# Mutating a minibinder against a DUF4351 domain-containing protein

The starting design is a 66-residue minibinder made of two helices joined by a loop. It lies against a largely helical surface of its target, a DUF4351 domain-containing protein from the Cyanobacteriota/Melainabacteria group.

Target sequence, possibly a single domain of the protein: MATLKINPAKMKLIAGFVDVYLRLNAEEEILFKADIAQLEPEKEAVVMDIVTSWMEEGLRQGLQQGLQQGELAIVQLLLTQRIGTIPPELQEIVSQLSLAQLENLAKALLNFSSTEDLRNWLQQI

Starting binder sequence: SKLAKEFEEFLKAIRKKIRKLVKEAIKEKMSVEEIKKVFEELGKEFQEQTAKFIEAMEKEAEKENQ

Predicted structure:
Amino acid sequence: MATLKINPAKMKLIAGFVDVYLRLNAEEEILFKADIAQLEPEKEAVVMDIVTSWMEEGLRQGLQQGLQQGELAIVQLLLTQRIGTIPPELQEIVSQLSLAQLENLAKALLNFSSTEDLRNWLQQI
Amino acid sequence: SKLAKEFEEFLKAIRKKIRKLVKEAIKEKMSVEEIKKVFEELGKEFQEQTAKFIEAMEKEAEKENQ
Repeated sequence: MATLKINPAKMKLIAGFVDVYLRLNAEEEILFKADIAQLEPEKEAVVMDIVTSWMEEGLRQGLQQGLQQGELAIVQLLLTQRIGTIPPELQEIVSQLSLAQLENLAKALLNFSSTEDLRNWLQQI
Repeated sequence: SKLAKEFEEFLKAIRKKIRKLVKEAIKEKMSVEEIKKVFEELGKEFQEQTAKFIEAMEKEAEKENQ
């Protein structure tokens, strides 16, 4: 089995971690506001700031781990979440990228809004 | 997977602790300073468990590589 080192299984777990975190963050914002709204406004603001900082740090750690290890699986998952189904010809190009190129793509894809953004990015490398 | 489920359960447990601390802060009329202290302590627990979870993912991947 050709392992890109840390292997796809670990990266699928990290990608799943990031995916679960992103989904829960949207729902948690509603639930957190309901839970902390019982506090006085000054105290509510303090709790929200602290909890928000935990959630942001957790997401950063998970994404940073995936980027440092450069696994194709996490990049493919994040691409699909940002811009939907990836055309087979672009998917093939992504699958051939080096580890360093995948890390750069993972950072760039955070700003993608369409398949054309991916296509343009891939043409510039 | 088992690790993803464990992490999901951990997040649920943290949420329950947040709810409990908010109720306690109201009941005890905790000051802003007291609230910062208890929530920062919970944050340390969150960060420690997240680090352990990442380490466990590394071990799981090594088993797959065998």

All structures here are computed, and each mutation's effect comes from comparing predicted interfaces, with nothing measured in the laboratory.

On the binder's first helix, Phe7, Leu11 and Ile18 make nonpolar contacts, while Arg15 and Arg19 form salt bridges with the target's Glu28 and Asp35. The loop hydrogen-bonds to target Lys43. On the second helix, Phe39, Leu42 and Phe46 gather around target Trp54, and the far end reaches the target's N-terminal region. Each mutant is built from the best design so far and compared with it.

## Phe39Met

With Phe39Met, in the binder's second helix, predicted affinity stays about the same. Phenylalanine rests against the target's Val47, Ile50, Val51 and Trp54. Methionine keeps all but Val51, with which binder Ile18 also loses contact. A flexible nonpolar chain seems an adequate substitute for the ring, but the mutation is not kept.

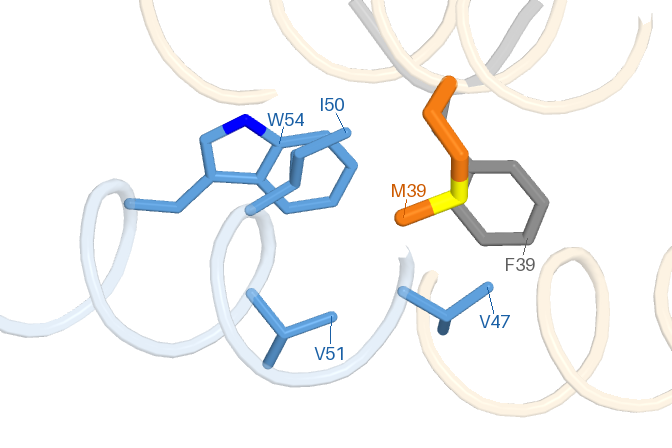
Phe39Met beside target Val47, Ile50, Val51 and Trp54, with the old side chain gray, the new one orange and target residues blue. In every panel, a dashed line is a polar contact in that particular model; the text goes by what most predictions agree on, which may be fewer bonds.

## Lys29Arg, Val32Ala and Asn65Thr

Together, Lys29Arg, Val32Ala and Asn65Thr leave the modelled interaction essentially unchanged. Beforehand, Lys29 in the loop has no consistent partner, Val32 meets target Glu42, and Asn65 at the binder's tip grazes target Asn7. The mutant cannot be placed reliably on the target, so its contacts are unknown. None of these mutations is retained.

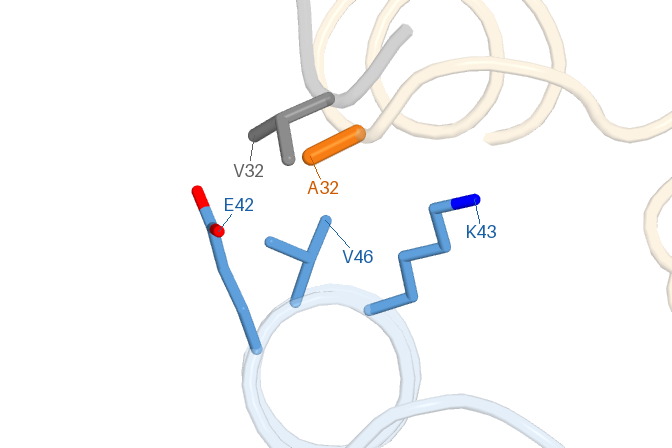
Val32Ala with target Glu42, Lys43 and Val46.

## Arg19Lys, Lys36Leu and Phe39Ser

Predicted affinity falls when Arg19Lys, Lys36Leu and Phe39Ser are combined. The original residues supply the salt bridge to target Asp35, a contact with Val46, and cover for the nonpolar patch around Val47. Small, polar serine could leave that patch exposed, but the mutant's position is uncertain and no single mutation can be blamed. The starting design stays.

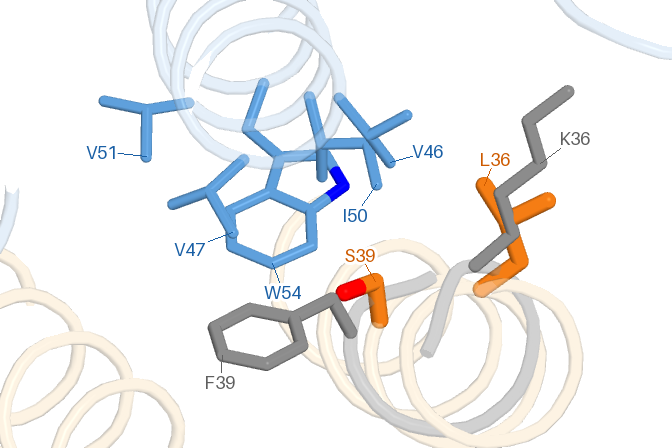
Phe39Ser and Lys36Leu with target Val46, Val47, Ile50, Val51 and Trp54.

## Val22Ala

Val22Ala, in the first helix, makes little difference to predicted binding. Valine leans on target Leu39, whereas the shorter alanine only brushes Ile36. Elsewhere, binder Arg15 gains a contact with target Leu24. The Leu39 contact appears dispensable in this design, though nothing is gained by removing it, and valine remains.

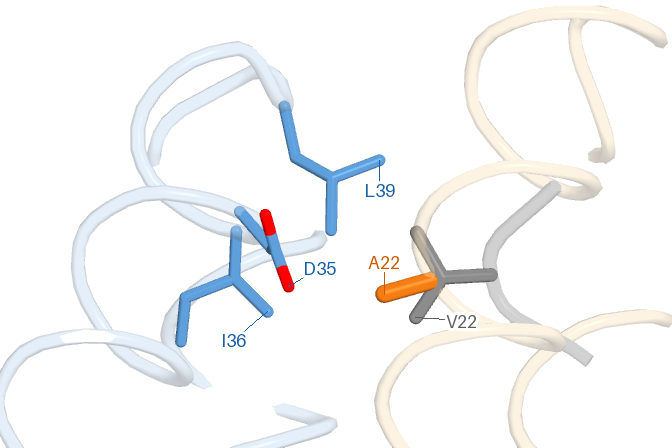
Val22Ala with target Asp35, Ile36 and Leu39.

## Phe7Ile, Arg15Leu and Glu62Gly

The combination of Phe7Ile, Arg15Leu and Glu62Gly is expected neither to help nor to hurt. Phe7 originally touches target Phe17, Arg15 lies along Glu28 and Leu31, and Glu62 has no regular partner. Leucine cannot form arginine's salt bridge with Glu28, but the predicted arrangement is too uncertain to show whether anything compensates. These mutations are set aside.

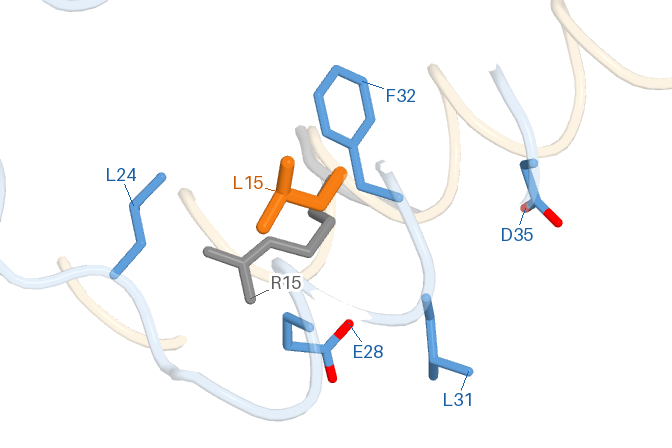
Arg15Leu with target Leu24, Glu28, Leu31, Phe32 and Asp35.

## Met30Leu

After Met30Leu, in the binder's loop, the modelled interaction is about as strong as before. Met30 makes a backbone hydrogen bond to target Lys43, which leucine could in principle preserve. The model does not settle on a dependable placement, so that cannot be checked. Methionine stays.

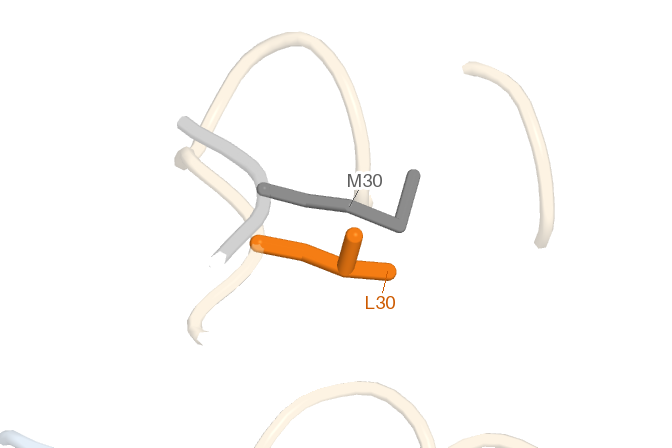
Met30Leu, with no target residue near enough to be drawn.

## Met30Asp

Met30Asp weakens the modelled interaction. It replaces a long nonpolar side chain with a short, negatively charged one, which might disturb the loop that meets target Lys43. With no trustworthy structure of the complex, this is only a conjecture. The mutation is dropped.

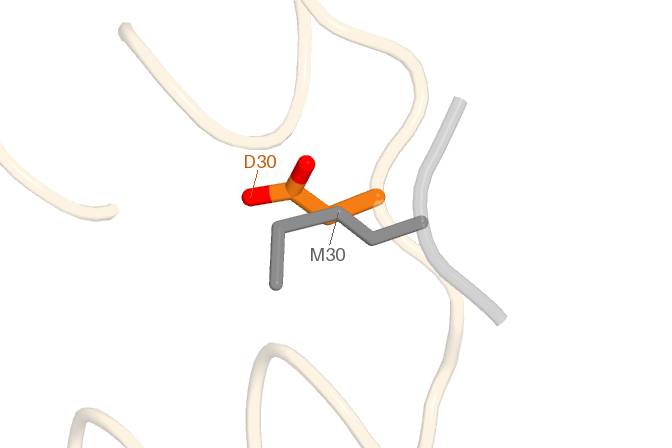
Met30Asp, with no target residue within drawing range.

## Met30Ile

Met30Ile is expected to hurt, and again the binder's placement is unresolved. Since leucine is tolerated and isoleucine is not, nonpolar character alone seems insufficient here. Isoleucine branches next to the backbone and may restrict the loop's shape, although no contacts confirm this. The starting sequence is still the best design so far.

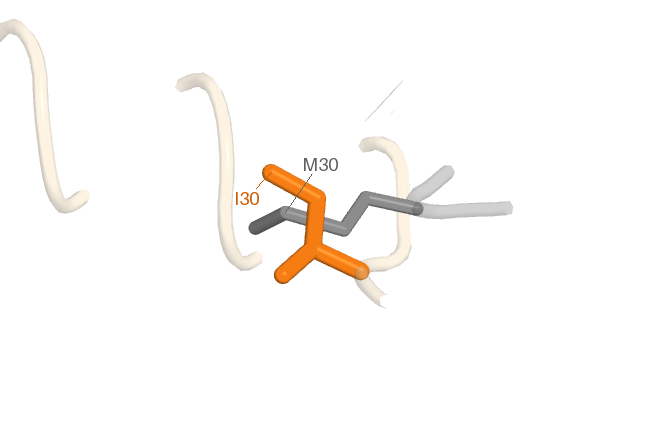
Met30Ile laid onto the earlier design's pose, with no target residue close enough to show.

## Arg15Trp

Predicted affinity rises sharply with Arg15Trp, in the middle of the first helix. Arginine touches target Glu28 and Leu31 and pairs with Glu28's charge. Tryptophan gives up that salt bridge and the Leu31 contact, but stays against Glu28, reaches Phe32, Val51 and Met55, and both touches and hydrogen-bonds to Asn25.

The indole ring offers a broad nonpolar face together with an NH donor. That likely suits a site where hydrophobic residues lie next to a polar one. This mutant becomes the best design so far.

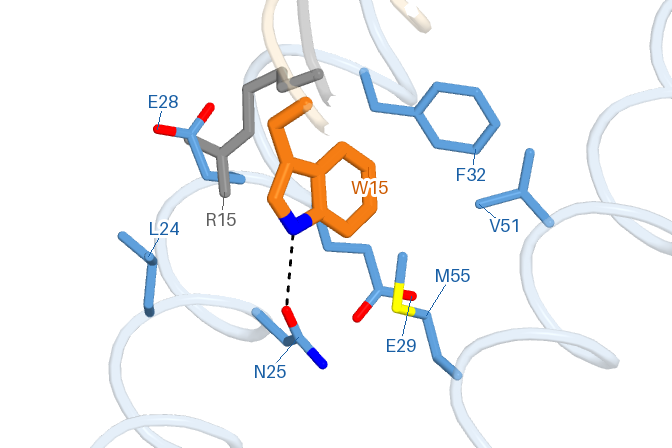
Arg15Trp with target Leu24, Asn25, Glu28, Glu29, Phe32, Val51 and Met55.

## Thr50Leu

On top of Trp15, Thr50Leu in the second helix makes the modelled interaction stronger. Threonine contacts target Phe17, while leucine makes only glancing contact with Gly58 and Gln61. A salt bridge between binder Glu8 and target Arg23 also disappears. These contacts do not explain the gain, though leucine's greater preference for helices might contribute. Leu50 is carried forward.

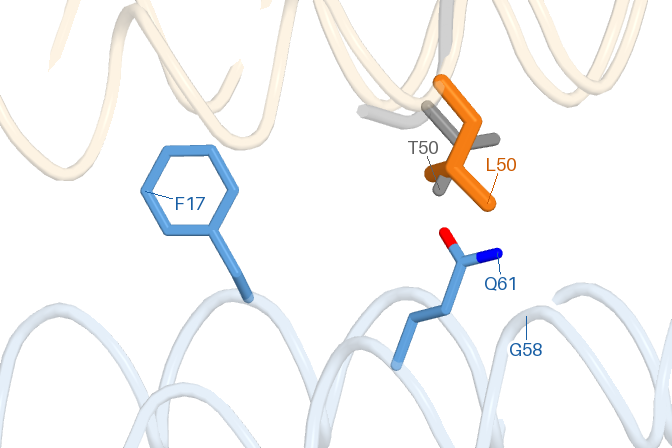
Thr50Leu with target Phe17, Gly58 and Gln61.

## Trp15Phe

Trp15Phe causes a large fall in predicted affinity. Phenylalanine still meets target Asn25, Glu28 and Met55, but loses Phe32, Val51 and the hydrogen bond to Asn25. Elsewhere, the salt bridge from binder Glu8 to target Arg23 returns, and binder Asn65 leaves target Asn7. An aromatic ring alone is apparently not enough, and tryptophan's size, its donor or both seem to matter. Trp15 stays.

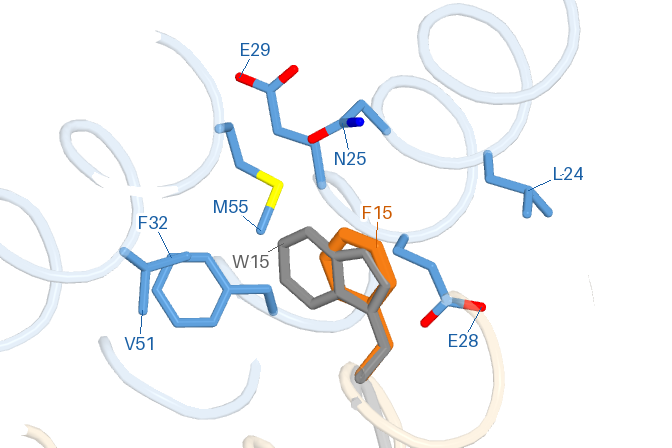
Trp15Phe with target Leu24, Asn25, Glu28, Glu29, Phe32, Val51 and Met55.

## Ile26Lys

Near the end of the first helix, Ile26Lys leaves predicted affinity roughly level. Like isoleucine, lysine lies against target Gln38 and Leu39, and it adds a hydrogen bond to Gln38. Binder Val22 gains contact with Leu39, while Asn65 loses target Asn7. A hydrogen bond at the interface's edge competes with water, which may limit its value. The mutant is not adopted.

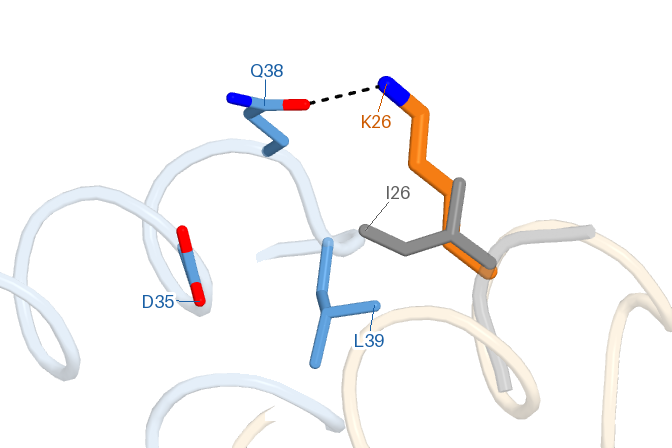
Ile26Lys with target Asp35, Gln38 and Leu39.

## Ile54Leu

The modelled interaction hardly changes with Ile54Leu, in the second helix. Isoleucine meets target Gln61 and Gln65. Leucine keeps both, adds Phe17 and Gly62, and makes a backbone hydrogen bond to Gln65, while binder Glu64 picks up target Ala9. More contacts do not necessarily mean stronger predicted binding, and the best design so far is unchanged.

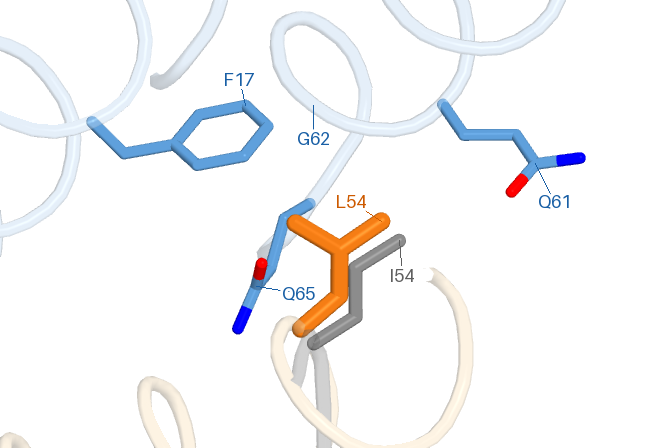
Ile54Leu with target Phe17, Gln61, Gly62 and Gln65.

## Lys12Val

Lys12Val, in the first helix, is expected to be close to neutral. Both side chains rest against target Leu24, which suggests that this contact needs some hydrocarbon surface and does not depend on lysine's charge. Lys12 is left in place.

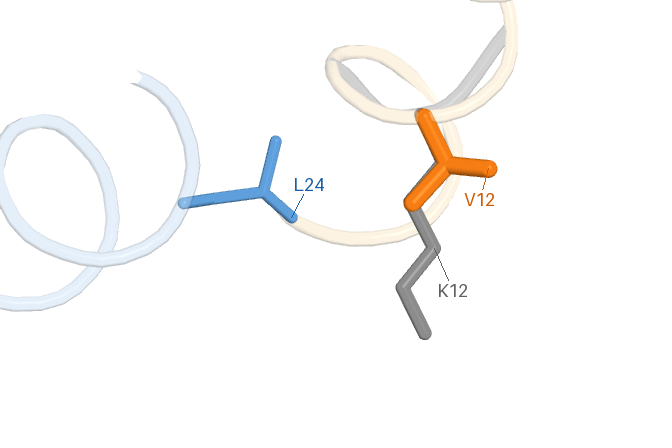
Lys12Val with target Leu24.

## Ile26Lys, Gln47Phe and Ile54Leu

Introduced together, Ile26Lys, Gln47Phe and Ile54Leu raise predicted affinity. In the second helix, Gln47 only skims target Trp54, Glu57 and Gln61, whereas phenylalanine settles against Trp54 and Glu57. Lys26 hydrogen-bonds to target Gln38 and leaves Leu39, which binder Val22 now touches. Leu54 repeats its broader contacts, and binder Glu58 gains a salt bridge with target Lys10.

Ile26Lys and Ile54Leu are each about neutral alone, so the added aromatic contact with Trp54 is a plausible source of the gain. Gln47Phe is never tested by itself, however, and the mutations may depend on one another. All three join the best design so far.

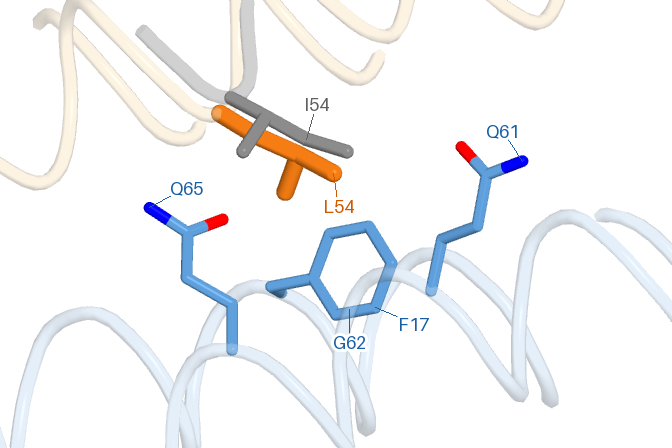
Ile54Leu with target Phe17, Gln61, Gly62 and Gln65.

## Phe46Asn

The modelled interaction gets weaker with Phe46Asn, in the second helix. Phenylalanine sits against target Trp54, which the smaller, polar asparagine scarcely reaches. Binder Leu54 also loses its backbone hydrogen bond to target Gln65. Reduced nonpolar cover over Trp54 is a likely cause, and Phe46 is kept.

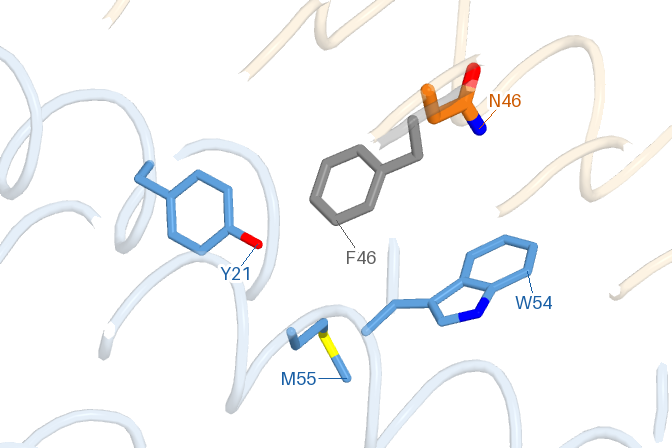
Phe46Asn with target Tyr21, Trp54 and Met55.

## Trp15Lys

With Trp15Lys, predicted affinity drops steeply. Lysine hydrogen-bonds to target Asn25 and forms a salt bridge with Glu28, yet loses Phe32, Val51 and Met55. Other contacts go too: binder Phe39 with target Val51, Met57 with Ile14, and the backbone bond from Leu54 to Gln65.

Phenylalanine and lysine each reproduce only part of tryptophan's chemistry. Like the original arginine, neither reaches Phe32 or Val51, so filling that nonpolar space is probably important. Tryptophan remains.

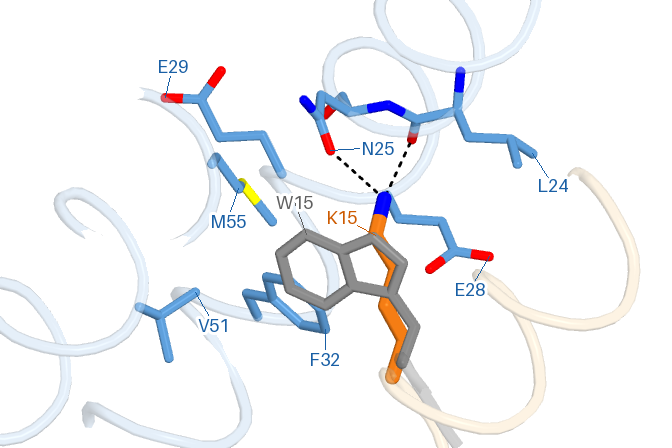
Trp15Lys with target Leu24, Asn25, Glu28, Glu29, Phe32, Val51 and Met55.

## Val32Ile, Leu42Met and Leu50Lys

Val32Ile, Leu42Met and Leu50Lys, all in the second helix, are jointly expected to hurt. Ile32 extends valine's contact with target Glu42 to Lys43 and Val46. Met42 stays against Trp54, and Lys50 remains by Gly58, adding a hydrogen bond to its backbone.

Farther away, binder Leu3 gains target Phe17, but Phe7 loses Val20 and Leu54 loses Gln61 and Gly62. A shift in the helices' fit may offset the local gains, though it cannot be traced to one mutation. The set is discarded.

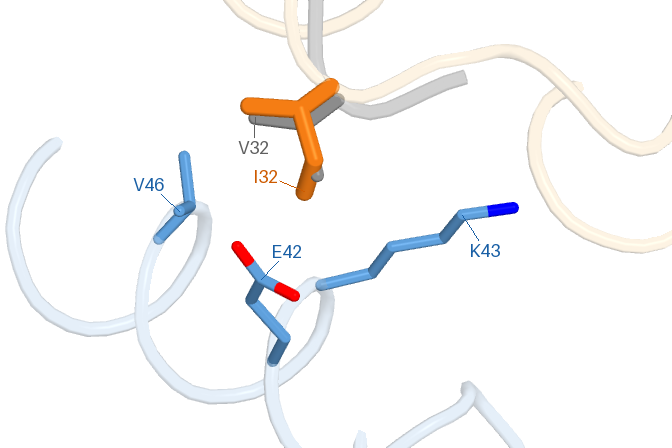
Val32Ile with target Glu42, Lys43 and Val46.

## The resulting design

The best design overall carries Arg15Trp, Ile26Lys, Gln47Phe, Thr50Leu and Ile54Leu. Its interface is modelled with confidence, and its predicted affinity is far higher than that of the starting design.

Final binder sequence: SKLAKEFEEFLKAIWKKIRKLVKEAKKEKMSVEEIKKVFEELGKEFFEQLAKFLEAMEKEAEKENQ

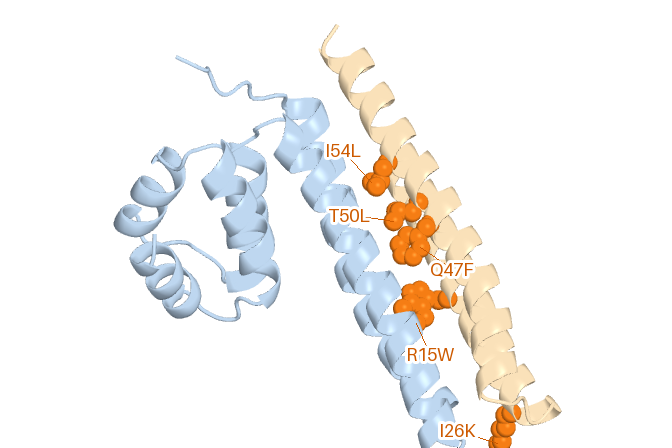
The whole final complex, with the target pale blue, the binder pale orange and side chains that differ from the start as orange spheres.

## What this target wants from a binder

Above all, the predictions favor tryptophan at binder position 15, where it reaches target Phe32, Val51 and Met55 while hydrogen-bonding to Asn25. They also favor nonpolar cover around target Trp54, supplied by binder Ile18, Phe39, Leu42, Phe46 and Phe47. Position 39 accepts methionine in the starting design, and the support for Phe47 comes only from a combined mutant.

Leucine is preferred to threonine at binder position 50, for reasons the contacts leave open. Lys26 and Leu54 fit well but show no predicted benefit alone. The modelled interface also uses nonpolar Phe7, Leu11 and Met57 along the target's stretch from Leu13 to Leu24, and salt bridges from binder Glu8, Arg19 and Glu58 to target Arg23, Asp35 and Lys10, although their individual worth is untested.

The predictions argue against replacing Trp15 with phenylalanine or lysine, and against asparagine at position 46. With less structural certainty, they disfavor aspartate or isoleucine at loop position 30. They give little reason to trade close nonpolar packing for an extra hydrogen bond or salt bridge.